The target was an archaeal DUF86 domain-containing protein.

Target sequence: MGLNKQLRDVLEQLIDDTIMQSADFVNIARSFRPLVSNDADFALGIAVGEIIGGFYNYFTVMNRRVMNQEELLEMYYIIRGRAEEMKRAILGT

Starting nanobody, numbered sequentially along the chain: QVQLVESGGALVQPGGSLRLSCAASGFAVSKYGMSWYRQAPGKEREWVAAIRMIGAKTSYEDSVKGRFTISRDDARNTVYLQMNSLKPEDTAVYYCARLNSARGFLSFYWGQGTQVTVSS

This is the structural model for those sequences.
Amino acid sequence: MGLNKQLRDVLEQLIDDTIMQSADFVNIARSFRPLVSNDADFALGIAVGEIIGGFYNYFTVMNRRVMNQEELLEMYYIIRGRAEEMKRAILGT
Amino acid sequence: QVQLVESGGALVQPGGSLRLSCAASGFAVSKYGMSWYRQAPGKEREWVAAIRMIGAKTSYEDSVKGRFTISRDDARNTVYLQMNSLKPEDTAVYYCARLNSARGFLSFYWGQGTQVTVSS
């Protein structure tokens, strides 16, 4: 029920890769000053958006269908469960 | 340039053991998630095991859990797959893989593979 083990691993690896690119998201957030009041939250939003978009496209291409509701919920749950880690990486930039 | 070279595949008897190696160049294995896949004749490539960069957490396909161990040696820039209690159904070409996350698209860097044959 939900994502299989291989797909969960791909999502986790994508999150790891995104964490390693935290400086890119901070740079984008800074370019939006003074429109953005919280650089770290904005950078986190960009990072999360890129993970969702990348994984959704990967899933759709590889399985030739869109994620169902249980798969989507599991994707969000995994991303949310690593959000503090992603924000710490952003703040340490 | 990213390169992955698998080695160590052989013909072994059922119940035997084998250690596969994946020598990486163009990146540090400690900074990426690494995985093993396998492809038997006439079948699609299937995931076998992975080791994540953060925390070095390992994961395994159910049919190999307890028999296979993925590990890495950062100093040699190499990933291993220790395969114990081998069965005929483990016969396949084994591939090392690293995720390639380009904006808008995800794919894998693959090695050329190493043949494992389990038969009496």

All structures and binding outcomes were computed predictions, not measurements.

With I54L/L106G in place, the nanobody was predicted to engage the target far worse than the starting design, which remained the current lead. I54 in CDR2 had rested against target D16 and I19, and L106 in CDR3 against target L14, G54 and Y58. The variant could not be placed reliably. Glycine presumably left that hydrophobic patch uncovered, although the two mutations were not separated.

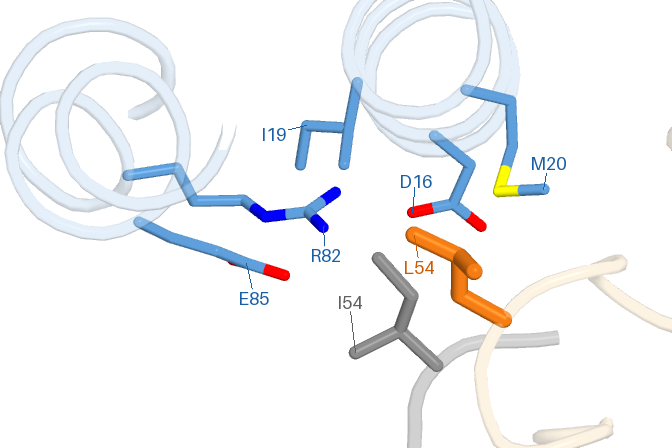
I54L near target D16, I19 and M20, with the old side chain in gray, the new one in orange and target residues in blue. In every panel, a dashed line is a polar contact in that particular model; the text counts only contacts that most of the models share.

Following M53R/F108W, the target was expected to be bound better, and this variant became the current lead. In CDR3, F108 had packed against target V10 and Y58. Tryptophan, which adds a hydrogen-bond donor to an aromatic surface, kept the V10 contact and hydrogen-bonded to Y58. In CDR2, R53 only grazed target D16 and M20, where methionine had packed. Binder S35 gained a hydrogen bond to target Q13 and binder L99 reached target V10, while binder I54 lost target I19. The contacts suggested a benefit from tryptophan, but neither mutation was tested alone.

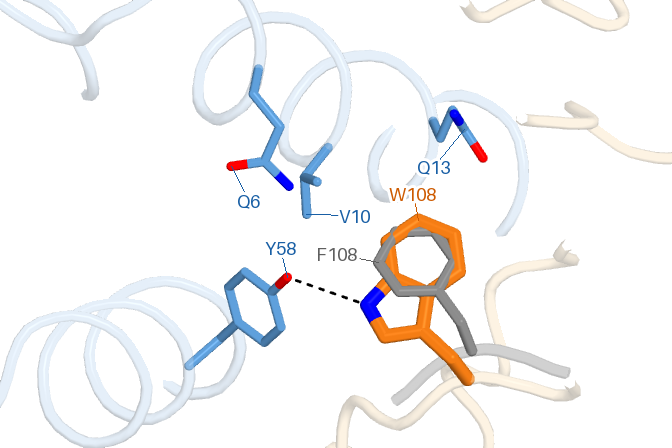
F108W beside target Q6, V10, Q13 and Y58.

The S101R/L106F variant was compared with the current lead, and its predicted binding was far worse. In CDR3, S101 had hydrogen-bonded to target D17, and L106 had covered target L14, G54 and Y58. No dependable complex emerged, so crowding by the larger side chains was only a possible explanation. Neither mutation was kept.

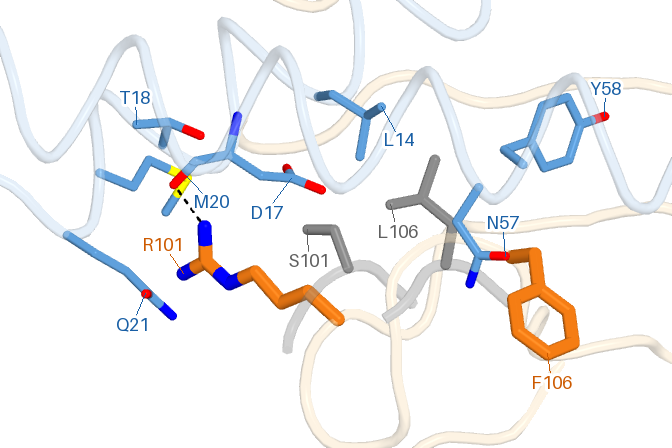
S101R/L106F with target L14, D17, Q21 and Y58.

With L99V/F105N, modelled engagement fell far below that of the current lead, and the pair was dropped. Within CDR3, L99 had lain against target V10 and Q13, whereas F105 had only brushed target N57. The shorter valine may have failed to reach the target helix, but the variant's placement was too uncertain to show this.

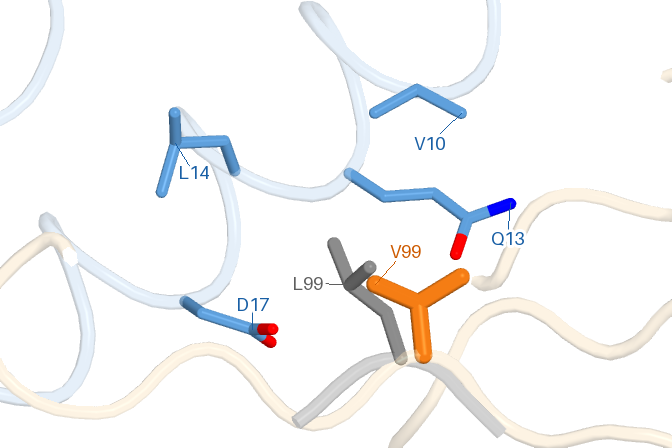
L99V facing target V10, Q13, L14 and D17.

After I54H/L99H, binding was expected to be far weaker, and the current lead stood. The step put polar rings in place of aliphatic side chains that had contacted target D16 (from I54) and target V10 and Q13 (from L99). No reliable arrangement was found, possibly because histidine is costly to bury without a hydrogen-bond partner.

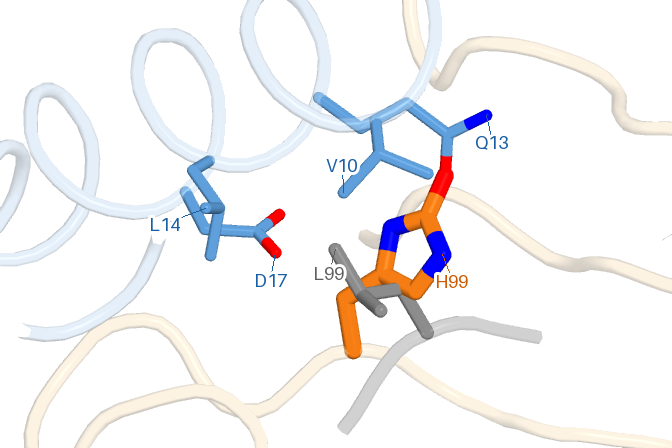
L99H with target V10, Q13, L14 and D17.

The R53S/W108L variant was predicted to bind worse than the current lead and was set aside. S53 hydrogen-bonded to target Q13, replacing arginine's marginal contacts, but binder S35 lost its bond to that residue. L108 scarcely reached target Y58 and no longer covered target V10. The new polar contacts apparently did not make up for the missing aromatic ring.

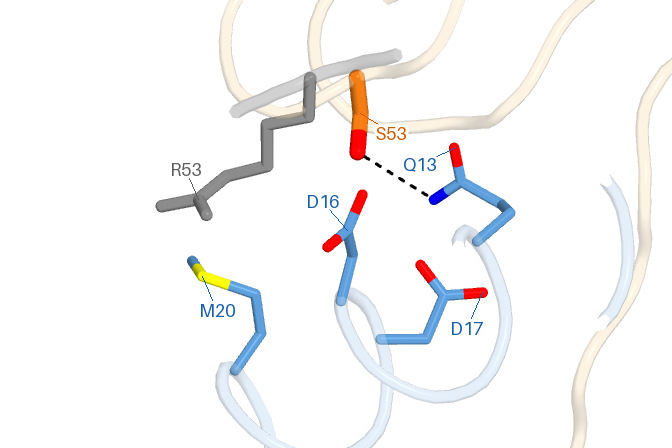
R53S near target Q13, D16, D17 and M20.

With L99V/S101M/L106I in place, predicted engagement was far poorer, and the current lead was retained. These CDR3 mutations altered the packing on target V10 and Q13, removed the hydroxyl that bonded to target D17, and changed the branching of the side chain over target L14, G54 and Y58. Without a trustworthy complex, the contacts could not explain which change mattered.

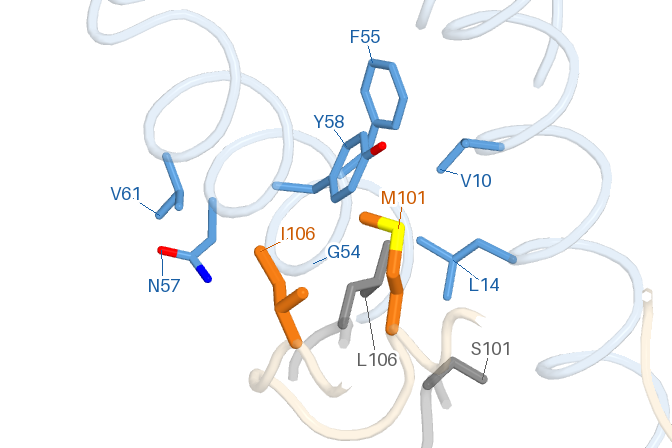
S101M/L106I with target L14, G54, F55 and Y58.

Following R53S/I54R/N100Y, the target was expected to be bound less well than by the current lead, so none was carried forward. R54 preserved the packing on target D16 and formed a salt bridge with target E85, but also approached the like charge of target R82. S53 again bonded to target Q13, and Y100 in CDR3, like the asparagine before it, made no steady contact. Binder S35 and S101 lost their hydrogen bonds to target Q13 and D17, which together with the repulsion may have outweighed the gains.

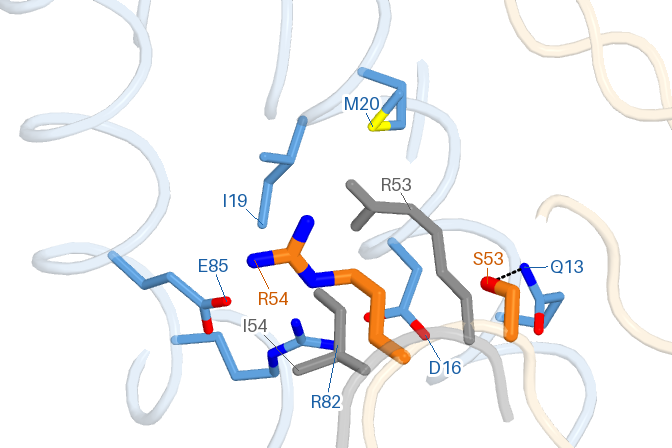
R53S/I54R among target Q13, D16, R82 and E85.

The R53S/A56G/W108F variant was assessed against the current lead, judged worse in predicted binding and discarded. F108 still touched target Y58 but lacked the hydrogen bond and the contact with target V10. Binder L99 and L106 also lost target V10 and G54, respectively, suggesting a looser hydrophobic cluster. S53 once more took over from binder S35 at target Q13, and CDR2 position 56 had no stable contact before or after.

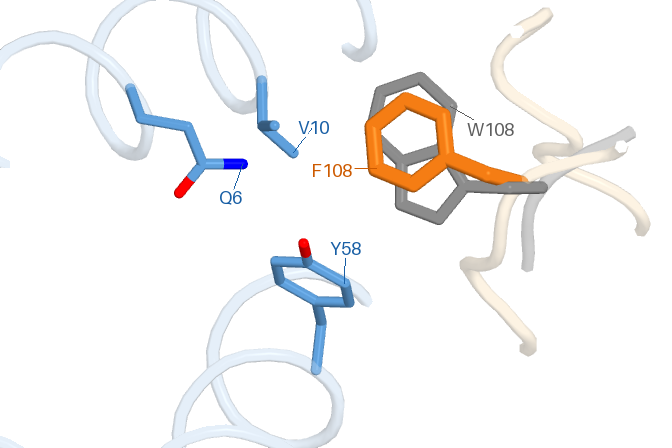
W108F beside target Q6, V10 and Y58.

With I54L/L99V/F105W, the nanobody was modelled to engage the target far less well, leaving the current lead unchanged. I54 had contacted target D16, L99 had met target V10 and Q13, and F105 had skimmed target N57. All three positions stayed hydrophobic, yet no convincing binding mode resulted, which suggested that shape mattered as well as hydrophobicity.

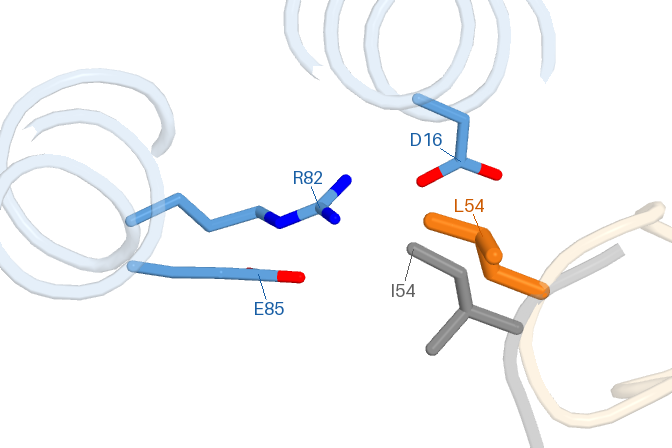
I54L near target D16, R82 and E85.

After R52H/L99H, expected binding was far below that of the current lead, and the variant was rejected. R52 in CDR2 had formed salt bridges with target E12 and D16 despite lying near target R82. Histidine, shorter and mostly neutral, probably could not sustain them. The complex was uncertain, however, and L99H had also replaced the leucine resting on target V10 and Q13.

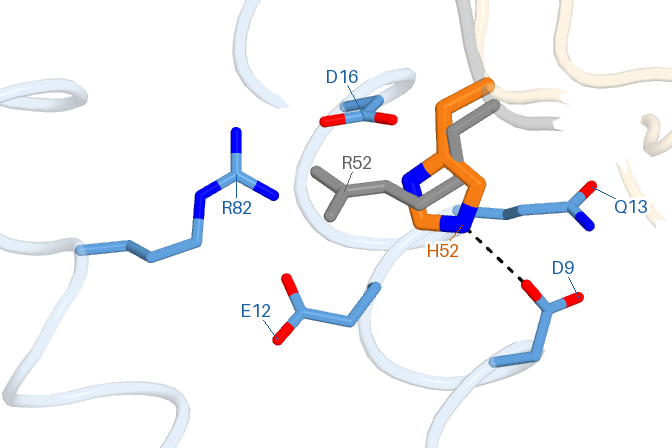
R52H with target D9, E12, D16 and R82.

The A28T/I54R/W108P variant was computed to bind far worse than the current lead and was not kept. A28 in CDR1 had made no lasting contact, whereas I54 had touched target D16 and W108 had engaged target V10 and Y58. Proline removed the aromatic surface and may have distorted CDR3, though there was no reliable model to confirm it.

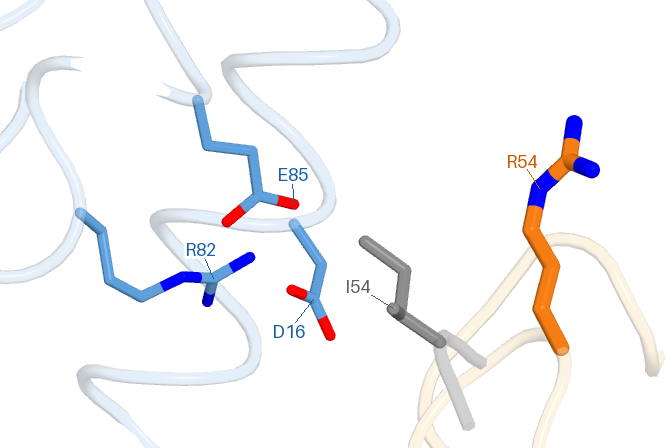
I54R near target D16, R82 and E85, with the variant laid onto the earlier design's pose.

With A56G/S101K/A102E in place, the target was predicted to be engaged better, and the variant became the current lead. Where serine had only bonded to target D17, K101 lay along target L14, D17 and T18, hydrogen-bonded to target Q21 and formed a salt bridge with target E50. Lysine's long aliphatic stem and charged tip appeared to suit this mixed surface. Binder R53 gained packing on target D16 as binder I54 lost it. G56 and E102 made no steady contacts, although indirect contributions could not be excluded.

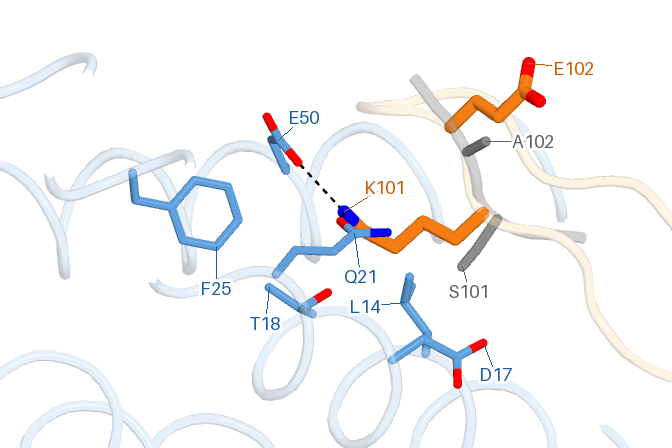
S101K/A102E with target L14, D17, T18, Q21 and E50.

Following K101E/L106K, far weaker binding was expected, and the current lead was kept. Glutamate reversed the charge that had paired with target E50, while lysine introduced a charge where leucine had covered target L14, G54 and Y58. Either change could plausibly have accounted for the absence of a well-defined complex.

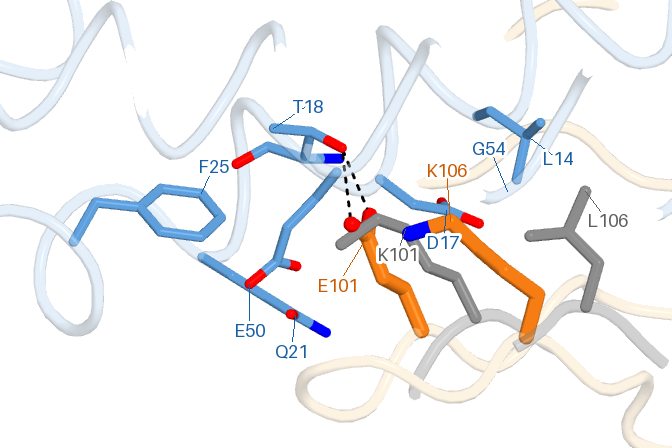
K101E/L106K near target L14, D17, E50 and G54.

The L99F/N100S variant was predicted to bind better than the current lead and replaced it. F99 retained leucine's contacts with target Q13 and L14 and extended to target D17, consistent with a larger ring covering more of the helix. S100 touched target D17 lightly, where asparagine had lacked a steady partner. Binder R53 gained a salt bridge to target D17, and binder W47 and I54 gained packing on target D9 and D16, respectively. Hydrogen bonds from binder Y37 to target Q6 and from binder W108 to target Y58 were lost.

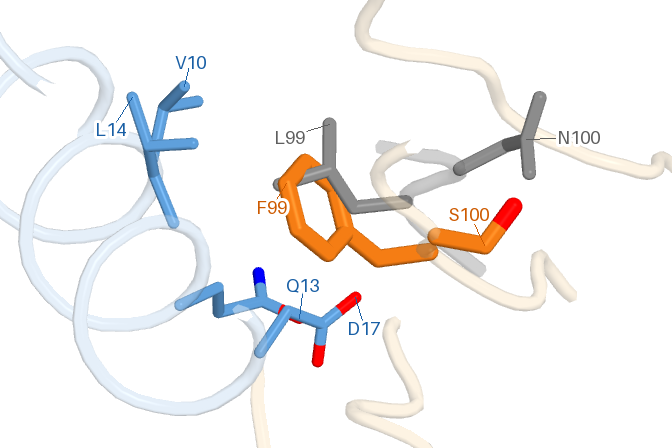
L99F/N100S facing target V10, Q13, L14 and D17.

With R53S/F99L, modelled engagement was far worse than for the current lead, and the pair was not adopted. S53 lost the salt bridge to target D17 and barely reached target D16 and M20, while L99 kept only target L14. Binder K101 lost its packing and backbone hydrogen bond with target D17, and binder D62 its packing on target K5. The hydrogen bonds to target Q6 and Y58 returned, suggesting that they mattered less than the network around target D17.

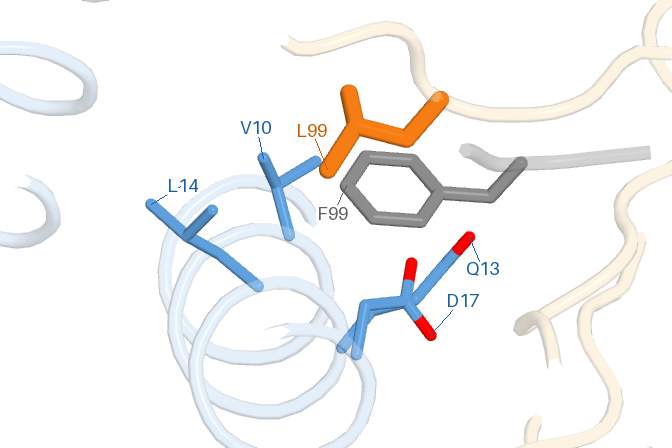
F99L with target V10, Q13, L14 and D17.

The best design overall carried M53R/A56G/L99F/N100S/S101K/A102E/F108W. It was predicted to bind far better than the starting nanobody, with a confidently modelled interface.

Final sequence: QVQLVESGGALVQPGGSLRLSCAASGFAVSKYGMSWYRQAPGKEREWVAAIRRIGGKTSYEDSVKGRFTISRDDARNTVYLQMNSLKPEDTAVYYCARFSKERGFLSWYWGQGTQVTVSS

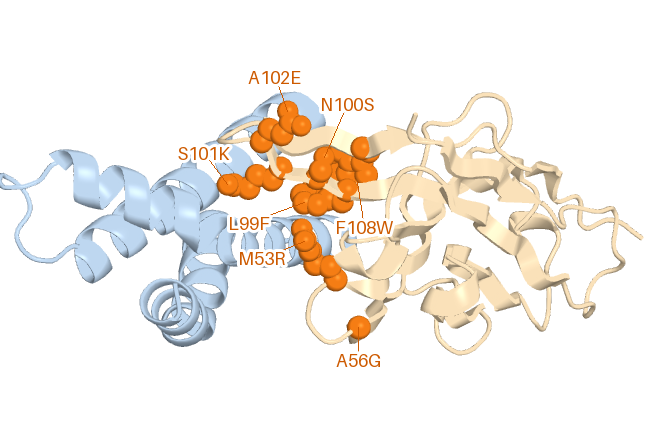
The whole final complex, with the target in pale blue, the binder in pale orange and side chains that differ from the start as orange spheres.

Overall, the predictions favored long, positively charged side chains against the target's acidic helical face. Binder R52 paired with target E12 and D16, R53 with target D17, K101 with target E50, and R103 with target D24. They also favored substantial nonpolar side chains alongside these: F99 over target Q13, L14 and D17, L106 over target L14, G54 and Y58, W108 against target V10 and Y58, and I54 against target D16, I19 and M20. Framework residues W47, S59 and D62 completed the interface around target K5, Q6 and D9.

The predictions disfavored variants with valine or histidine at binder position 99, histidine at 52, serine at 53, glutamate at 101, a smaller residue in place of W108, or any tested replacement of I54 or L106. Because every step combined mutations, these preferences remained inferences rather than isolated effects.